Engineer: The target is ribosomal silencing factor RsfS from Ichthyocystis: MDDLLHQLIINTLETHKAQDVVFLDTSSFSTIFDSMIVASVGNPRHVQALGRYLVEALRKDKYQIVGVEGEGDGNWILIDAGVTIIHIMLTEVREYYAIEELWNKSPGSSRK

The starting nanobody, numbered sequentially along its chain, is: EVQLVESGGGLVQAGGSLRLSCVASGITDDLKYMAWYRQPPGNERDWVATILLAVTFYADSVKGRFTVSRDNAKNTLYLQMNSLEPEDTATYYCWDYKGDIWGQGTLVTVSS

A model of the two together, with the target as the first chain:
């Protein structure tokens, strides 16, 4: 089941031209969810559109959506699909926050 | 620039609870990624918990006992600490990733 969910998310992101789609196993850091998927796009309207496409795809296949954050600003949208958290970010916002490093090291105090 | 001020620390018996506050002031319109750290006496600063937008993550040592929340109207990040143990004794710091800004810290002492 998790593999099917991850594949749906990754396929949707790639179909809609997201860049640098990365899967992260976060099960050692959280009891609430098992994975994150992070993707980049080049402009705020594309961030917002991709968020809508992914929500639609998840709903169509009857997956749980616990919440959606950040829809209005077009810089960073977070979709909480329960076992998986999806981050859709402007490329420069993703580079700045470097959230992939959070799970390997302490935030801000490790590699920059 | 943002400034962070922690409060709510104090002396508490083992098994007790405290709620820490981190009030952000100044330029506060981009506080999407924040964290709590703690520094036990004589030790290095350790990661405690992180909030990304509305999603929270915890160190193994505090999972199930600590809860991070945020009140955006008040620009305040909270750390609810339950079932406190003497090992939780530390100065607790609030951190903003984007600005790489730390608060001054608030001391928590847990006595047996």
């Amino acid at each position: 089941m998790d593999d099917l969910l991850h594949q749906l998310i990754i396929n949707t992101l790639e179909t809609h031209k997201a860049q640098d789609v990365v899967f992260l196993d976060t099960s050692s850091f959280s009891t609430i969810f098992d994975s994150m998927i992070v993707a980049s796009v080049g402009n705020p309207r594309h961030v917002q559109a991709l968020g809508r496409y992914l929500v639609e795809a998840l709903r169509k296949d009857k997956y749980q959506i616990v919440g959606v954050e950040g829809e209005g600003d077009g810089n960073w949208i977070l979709i909480d699909a329960g076992v998986t958290i999806i981050h859709i970010m402007l490329t420069e916002v993703r580079e700045y926050y470097a959230i992939e490093e959070l799970w390997n090291k302490s935030p801000g105090s490790s590699r920059k | 620039e943002v400034q962070l001020v922690e409060s709510g620390g104090g002396l508490v018996q083992a098994g007790g609870s405290l709620r820490l506050s981190c009030v952000a002031s100044g330029i506060t319109d981009d506080l999407k990624y924040m964290a709590w750290y703690r520094q036990p006496p004589g030790n290095e600063r350790d990661w405690v918990a992180t909030i990304l937008l509305a999603v929270t993550f915890y160190a193994d040592s505090v999972k199930g006992r600590f809860t991070v929340s945020r009140d955006n109207a008040k620009n305040t990040l909270y750390l609810q600490m339950n079932s406190l143990e003497p090992e939780d004794t530390a100065t607790y710091y609030c951190w903003d990733y984007k600005g790489d800004i730390w608060g001054q810290g608030t001391l928590v002492t847990v006595s047996s």

Every structure and effect described here is a computed prediction, not a measurement.

What's the likely effect of T56S+F57T, in the binder's CDR2?

Analyst: The starting design has no reliable placement on the target, so the partners of Thr56 and Phe57 are unknown. A loss in binding is predicted. The variant's placement is also uncertain, so contacts can't explain why.

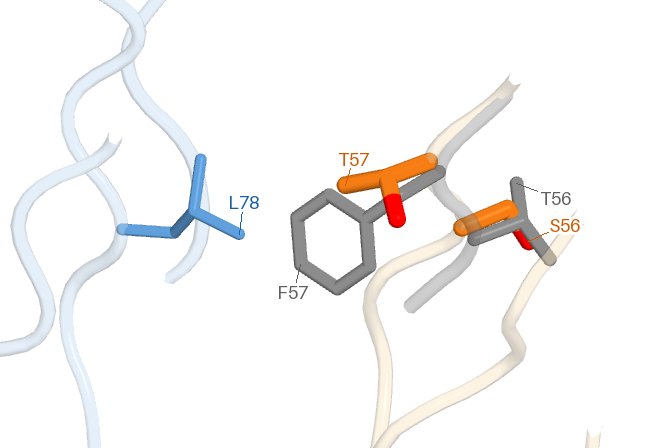
T56S+F57T near target Leu78, with the old binder laid onto the new pose, old side chains in gray, new ones in orange and target residues in blue. Dashes in these pictures mark polar contacts in a single prediction; the text follows the consensus of the predictions, so the two can differ.

Engineer: Verdict on Y33F+T56N+G99K, one replacement in each CDR?

Analyst: Predicted to be detrimental. It removes a hydroxyl and adds an amide and a charge, but without a trustworthy pose or separate variants, none can be singled out.

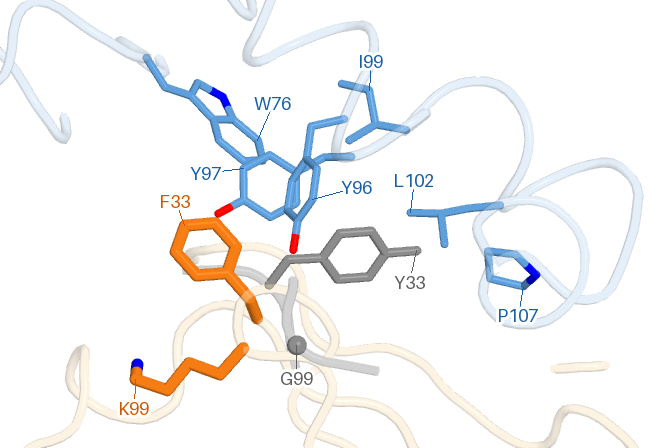
Y33F and G99K with target Trp76, Tyr96, Tyr97, Ile99 and Leu102.

Engineer: Will L53I+K98V, in CDR2 and CDR3, let the binder engage the target more strongly?

Analyst: No, less strongly, by the prediction. Both new side chains are beta-branched and hydrophobic, but where they sit against the target is unresolved.

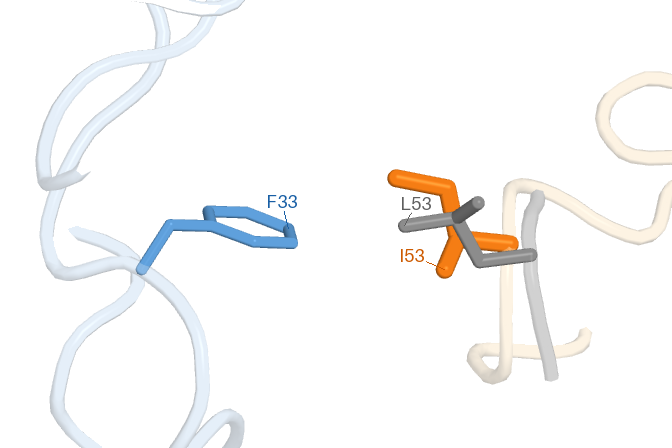
L53I near target Phe33, with the old binder laid onto the new pose.

Engineer: Would L52V+K98T+D100I, in the same loops, be expected to bind less well than the baseline?

Analyst: Yes, weaker binding is predicted. CDR2 gets a shorter side chain and CDR3 loses two charges, with no dependable contacts to suggest a cause.

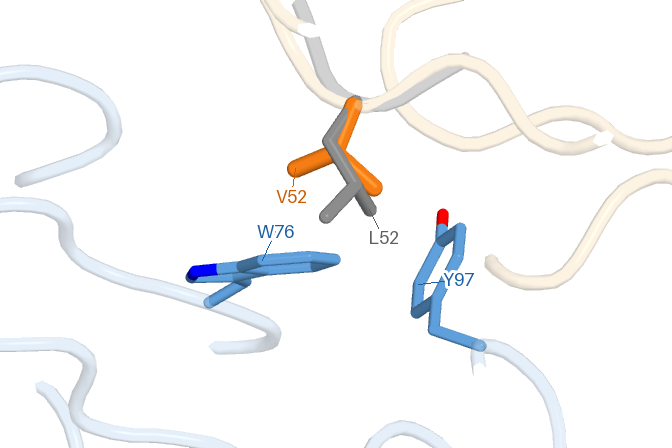
L52V near target Trp76 and Tyr97, with the old binder laid onto the new pose.

Engineer: Briefly: T56Y+G99S and binding?

Analyst: The pair is predicted to impair it. It adds a ring to CDR2 and takes a flexible glycine from CDR3, and the pose stays uncertain.

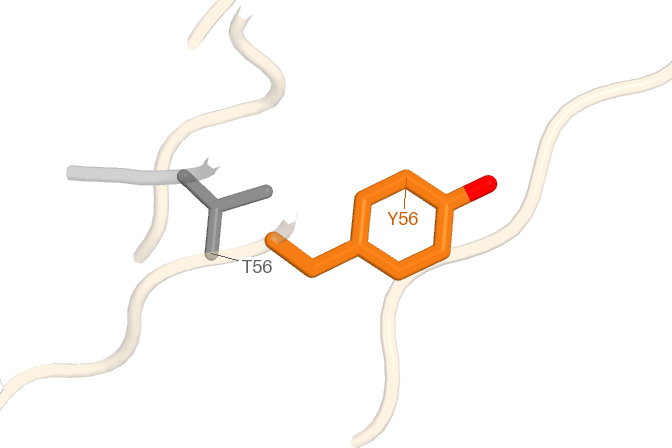
T56Y, with no target residue close enough to be drawn.

Engineer: How would you describe the impact of D30E+L52V, in CDR1 and CDR2?

Analyst: Negligible, according to the prediction. Both replacements change length while preserving chemistry, and the placement remains unsettled. The starting design is still the baseline.

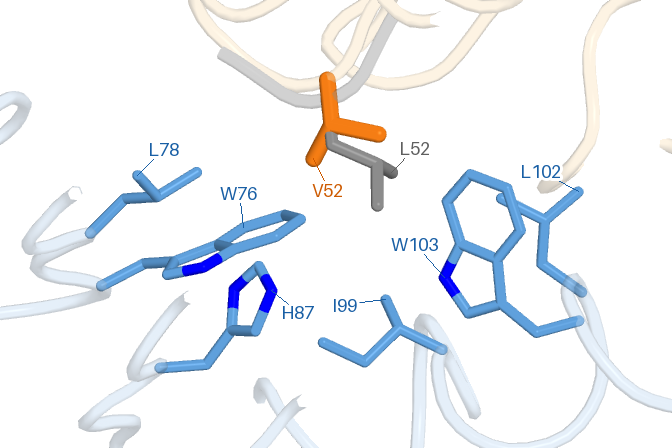
L52V with target Trp76, Leu78, His87, Ile99, Leu102 and Trp103.

Engineer: What's the likely effect of Y33R+F57L+Y97K, which replaces an aromatic residue in each CDR?

Analyst: A predicted gain in binding, making this the baseline, and now there is a credible pose. Binder Arg33 hydrogen-bonds to the backbone of target Tyr97, Ala98 and Glu101, and rests against Tyr97 and Leu102. Binder Leu57 nestles among target Thr26, Phe29, Phe33, Leu102 and Trp103, while binder Lys97 lies against target Tyr97. Leucine plausibly suits that largely hydrophobic patch, but the three replacements arrive together, so none can claim the gain.

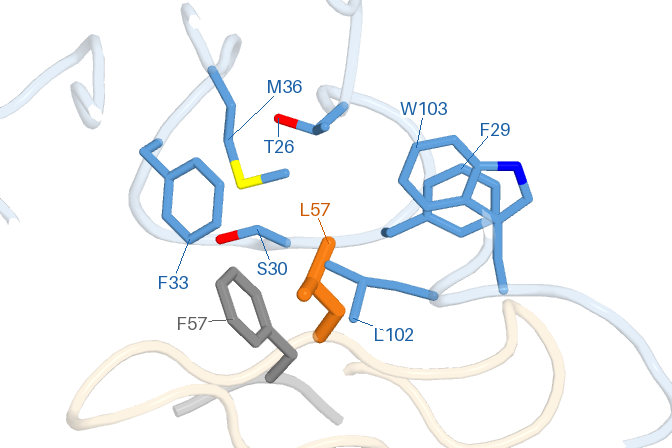
F57L among target Thr26, Phe29, Phe33, Met36, Leu102 and Trp103.

Engineer: In CDR2, binder Ala54 touches target Glu69. Verdict on A54S?

Analyst: Beneficial in the prediction, and carried forward. Ser54 hydrogen-bonds to Glu69 through both its backbone and its side chain. A small hydroxyl donor probably suits that carboxylate better than a methyl group does.

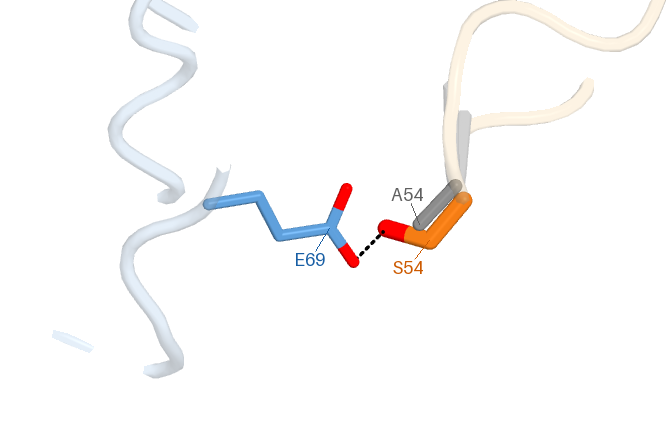
A54S beside target Glu69.

Engineer: Binder Arg33, in CDR1, bonds to the target backbone and leans on target Tyr97 and Leu102. Will R33H strengthen the engagement?

Analyst: No, weaker binding is expected, so the baseline stands. His33 keeps the packing against both residues but loses the backbone hydrogen bonds. Histidine is probably too short to reach those acceptors, and it finds no new partner in exchange.

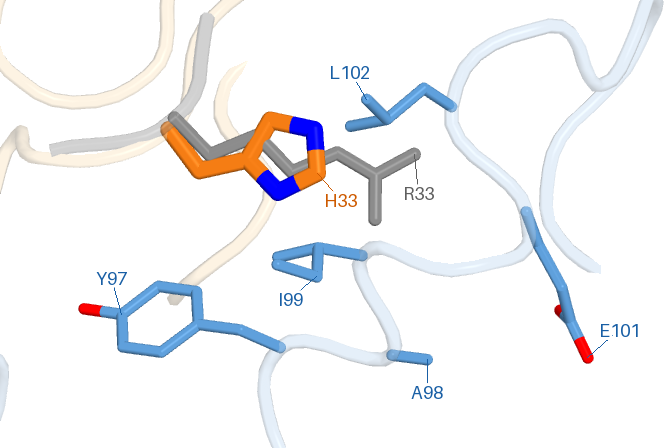
R33H with target Tyr97, Ala98, Ile99, Glu101 and Leu102.

Engineer: R33Y swaps that same arginine for the original tyrosine. Is it predicted to bind less well than the baseline?

Analyst: No, better binding is expected, and it becomes the baseline. Tyr33 also gives up the backbone bonds, but it lies against target Tyr97 and Ile99. Reaching Ile99 with a large ring, which histidine doesn't do, may more than repay the loss. The pose evidently holds without arginine once F57L, Y97K and A54S are present.

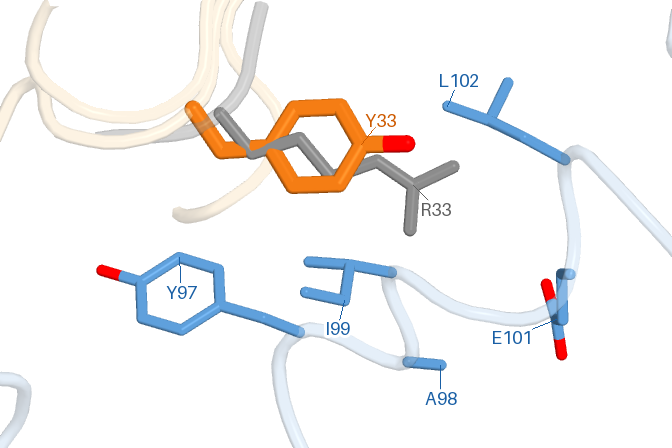
R33Y with target Tyr97, Ala98, Ile99, Glu101 and Leu102.

Engineer: Binder Lys32, in CDR1, forms a salt bridge with target Asp73 and touches Trp76. In CDR2, Leu57 meets target Thr26, Phe29 and Phe33, and binder Tyr58 bonds backbone to backbone with that Phe29. Briefly: K32L+L57Y+Y58V and binding?

Analyst: It impairs predicted binding and is dropped. Leu32 still touches Trp76 but cannot form the salt bridge. Tyr57 shifts to target Phe33, Met36 and Trp103, and Val58 keeps the backbone bond. Elsewhere, binder Leu52 trades target Trp76 for Leu102, binder Asp30 loses its hydrogen bond to target Tyr97, and binder Trp47 leaves target Pro107. The missing charge or the bulkier ring at 57 could be responsible, though neither is isolated.

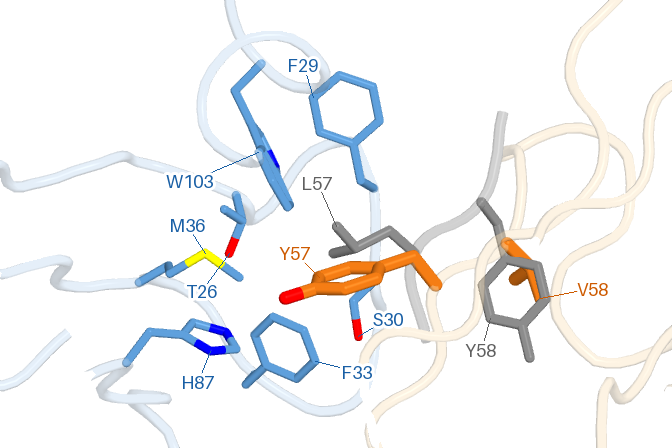
L57Y and Y58V with target Thr26, Phe29, Phe33, Met36 and Trp103.

Engineer: K32I+G99E replaces the same lysine along with CDR3's Gly99, which has no consistent target contact. How would you describe its impact?

Analyst: Strongly negative in the prediction, so the baseline is unchanged. The binder no longer has a reliable pose. Both variants that remove Lys32 fare worse, suggesting that its bridge to target Asp73 matters, although putting a charged side chain in place of glycine may also disturb CDR3.

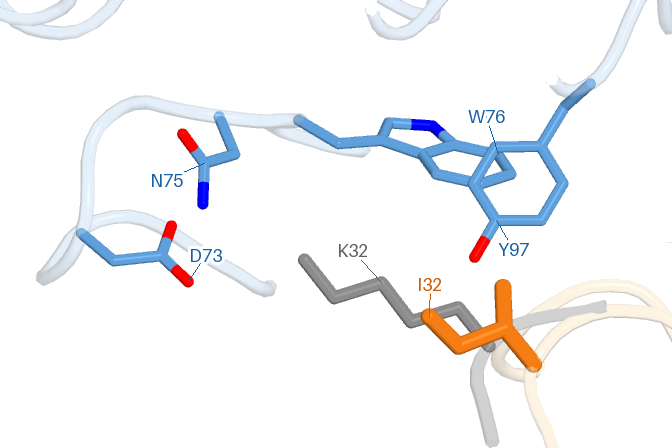
K32I with target Asp73, Asn75, Trp76 and Tyr97.

Engineer: In CDR2, Val55 sits against target Phe33, Leu78 and Ile85, while binder Thr56 only grazes target Phe29, Ser30 and Phe33. What's the likely effect of V55A+T56P?

Analyst: A large predicted gain in binding, and both replacements join the baseline. Ala55 keeps Phe33 and Ile85 but leaves Leu78, Pro56 brushes the same residues as threonine, and binder Leu53 gains contact with target Glu69. These modest changes don't explain so large an effect. Proline may stiffen the loop while alanine eases its fit, but their contributions can't be separated.

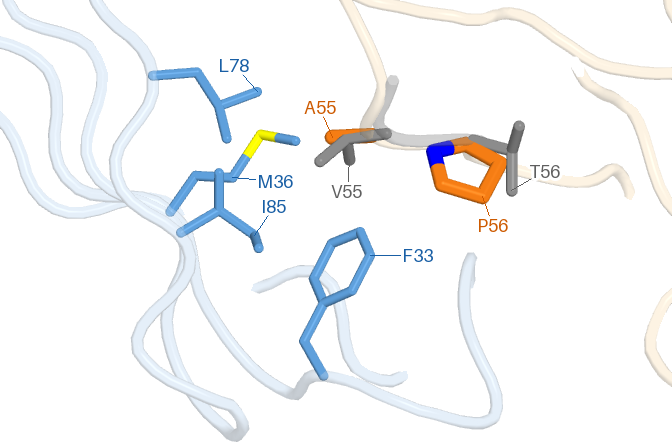
V55A+T56P with target Phe33, Met36, Leu78 and Ile85.

Engineer: Binder Asp30 hydrogen-bonds to target Tyr97, binder Leu53 contacts target Glu69, Trp76 and Leu78, and binder Tyr58 has its backbone bond to target Phe29. Verdict on D30Y+L53N+Y58W?

Analyst: Predicted to be highly detrimental, and not kept. Tyr30 loses the hydrogen bond and only skims target Asp73 and Tyr97. Asn53 stays against Trp76 and Leu78 and bonds to the Trp76 backbone, while Trp58 keeps its backbone bond and adds contact with target Ser30 and Ile32. However, binder Ser54 now touches Glu69 without hydrogen-bonding to it. The bonds lost at 30 and 54 may outweigh the new contacts, a reminder that replacements can disturb an unchanged neighbour.

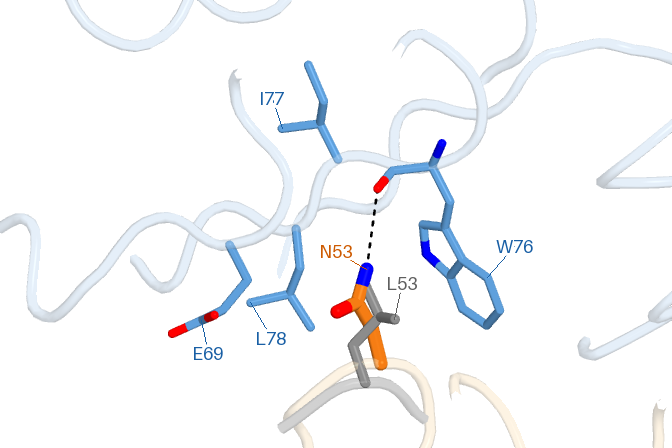
L53N with target Glu69, Trp76, Ile77 and Leu78.

Engineer: Trp95, in CDR3, lies against target Arg111. Will W95Y let the binder engage more strongly?

Analyst: No, about as strongly, as modelled, so Trp95 stays. Tyr95 makes no lasting target contact, which suggests that the tryptophan's contact with the target's tail contributes little.

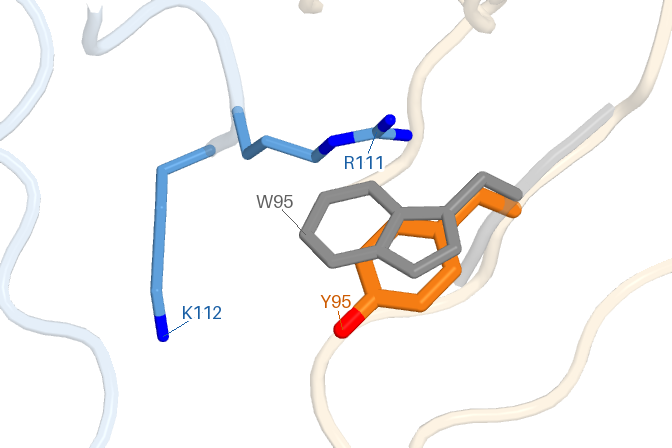
W95Y near target Arg111 and Lys112.

Engineer: Binder Tyr33 rests on target Tyr97 and Ile99. Would the Y33N variant be expected to bind less well than the baseline?

Analyst: Yes, much weaker binding is predicted, and tyrosine stays. Asn33 keeps target Tyr97 but loses Ile99. New contacts from binder Trp47 to target Leu102 and binder Lys98 to target Tyr97 don't compensate. Reach seems to matter here: tyrosine extends to Ile99 and arginine to the target backbone, while histidine and asparagine manage neither.

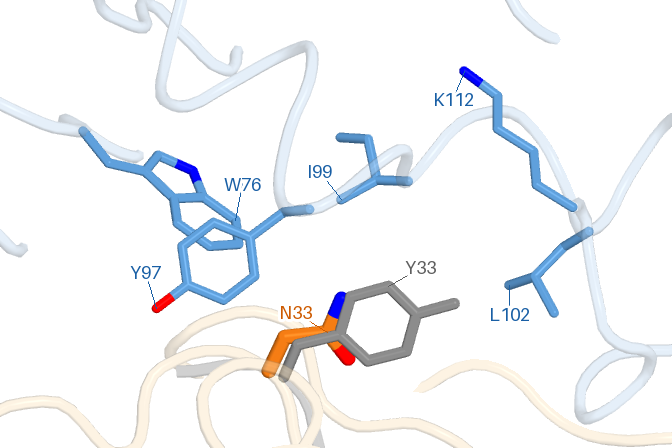
Y33N with target Trp76, Tyr97, Ile99 and Leu102.

Engineer: Which design comes out best overall?

Analyst: The one carrying A54S+V55A+T56P+F57L+Y97K, which has a confidently modelled interface and far better predicted binding than the start: EVQLVESGGGLVQAGGSLRLSCVASGITDDLKYMAWYRQPPGNERDWVATILLSAPLYADSVKGRFTVSRDNAKNTLYLQMNSLEPEDTATYYCWDKKGDIWGQGTLVTVSS

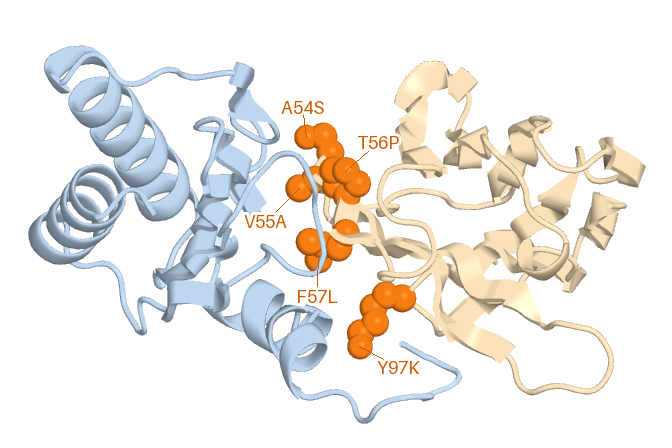
The whole final complex, with the target in pale blue, the binder in pale orange and side chains that differ from the start as orange spheres.

Engineer: What does this target want from a binder?

Analyst: The predictions favor a compact, mostly hydrophobic CDR2. Leucines at 52 and 53 cover the target around Trp76, and Leu57 fills the patch around target Phe29, Phe33 and Trp103. Binder Ala55 and Pro56 are favored as a pair, with a small hydrogen-bond donor at 54 for target Glu69, which also forms a salt bridge with framework Arg70. Binder position 58 bonds through its backbone.

In CDR1, they favor tyrosine at 33 against target Tyr97 and Ile99 and, on less direct evidence, lysine at 32 for target Asp73 and aspartate at 30 for target Tyr97. CDR3's Lys97, Lys98 and Gly99 meet the target's Tyr96 and Tyr97, while binder position 95 tolerates either tryptophan or tyrosine.

They argue against shorter polar residues at binder position 33, and against combinations that remove Lys32's charge or break Ser54's hydrogen bonds, even when those add contacts elsewhere.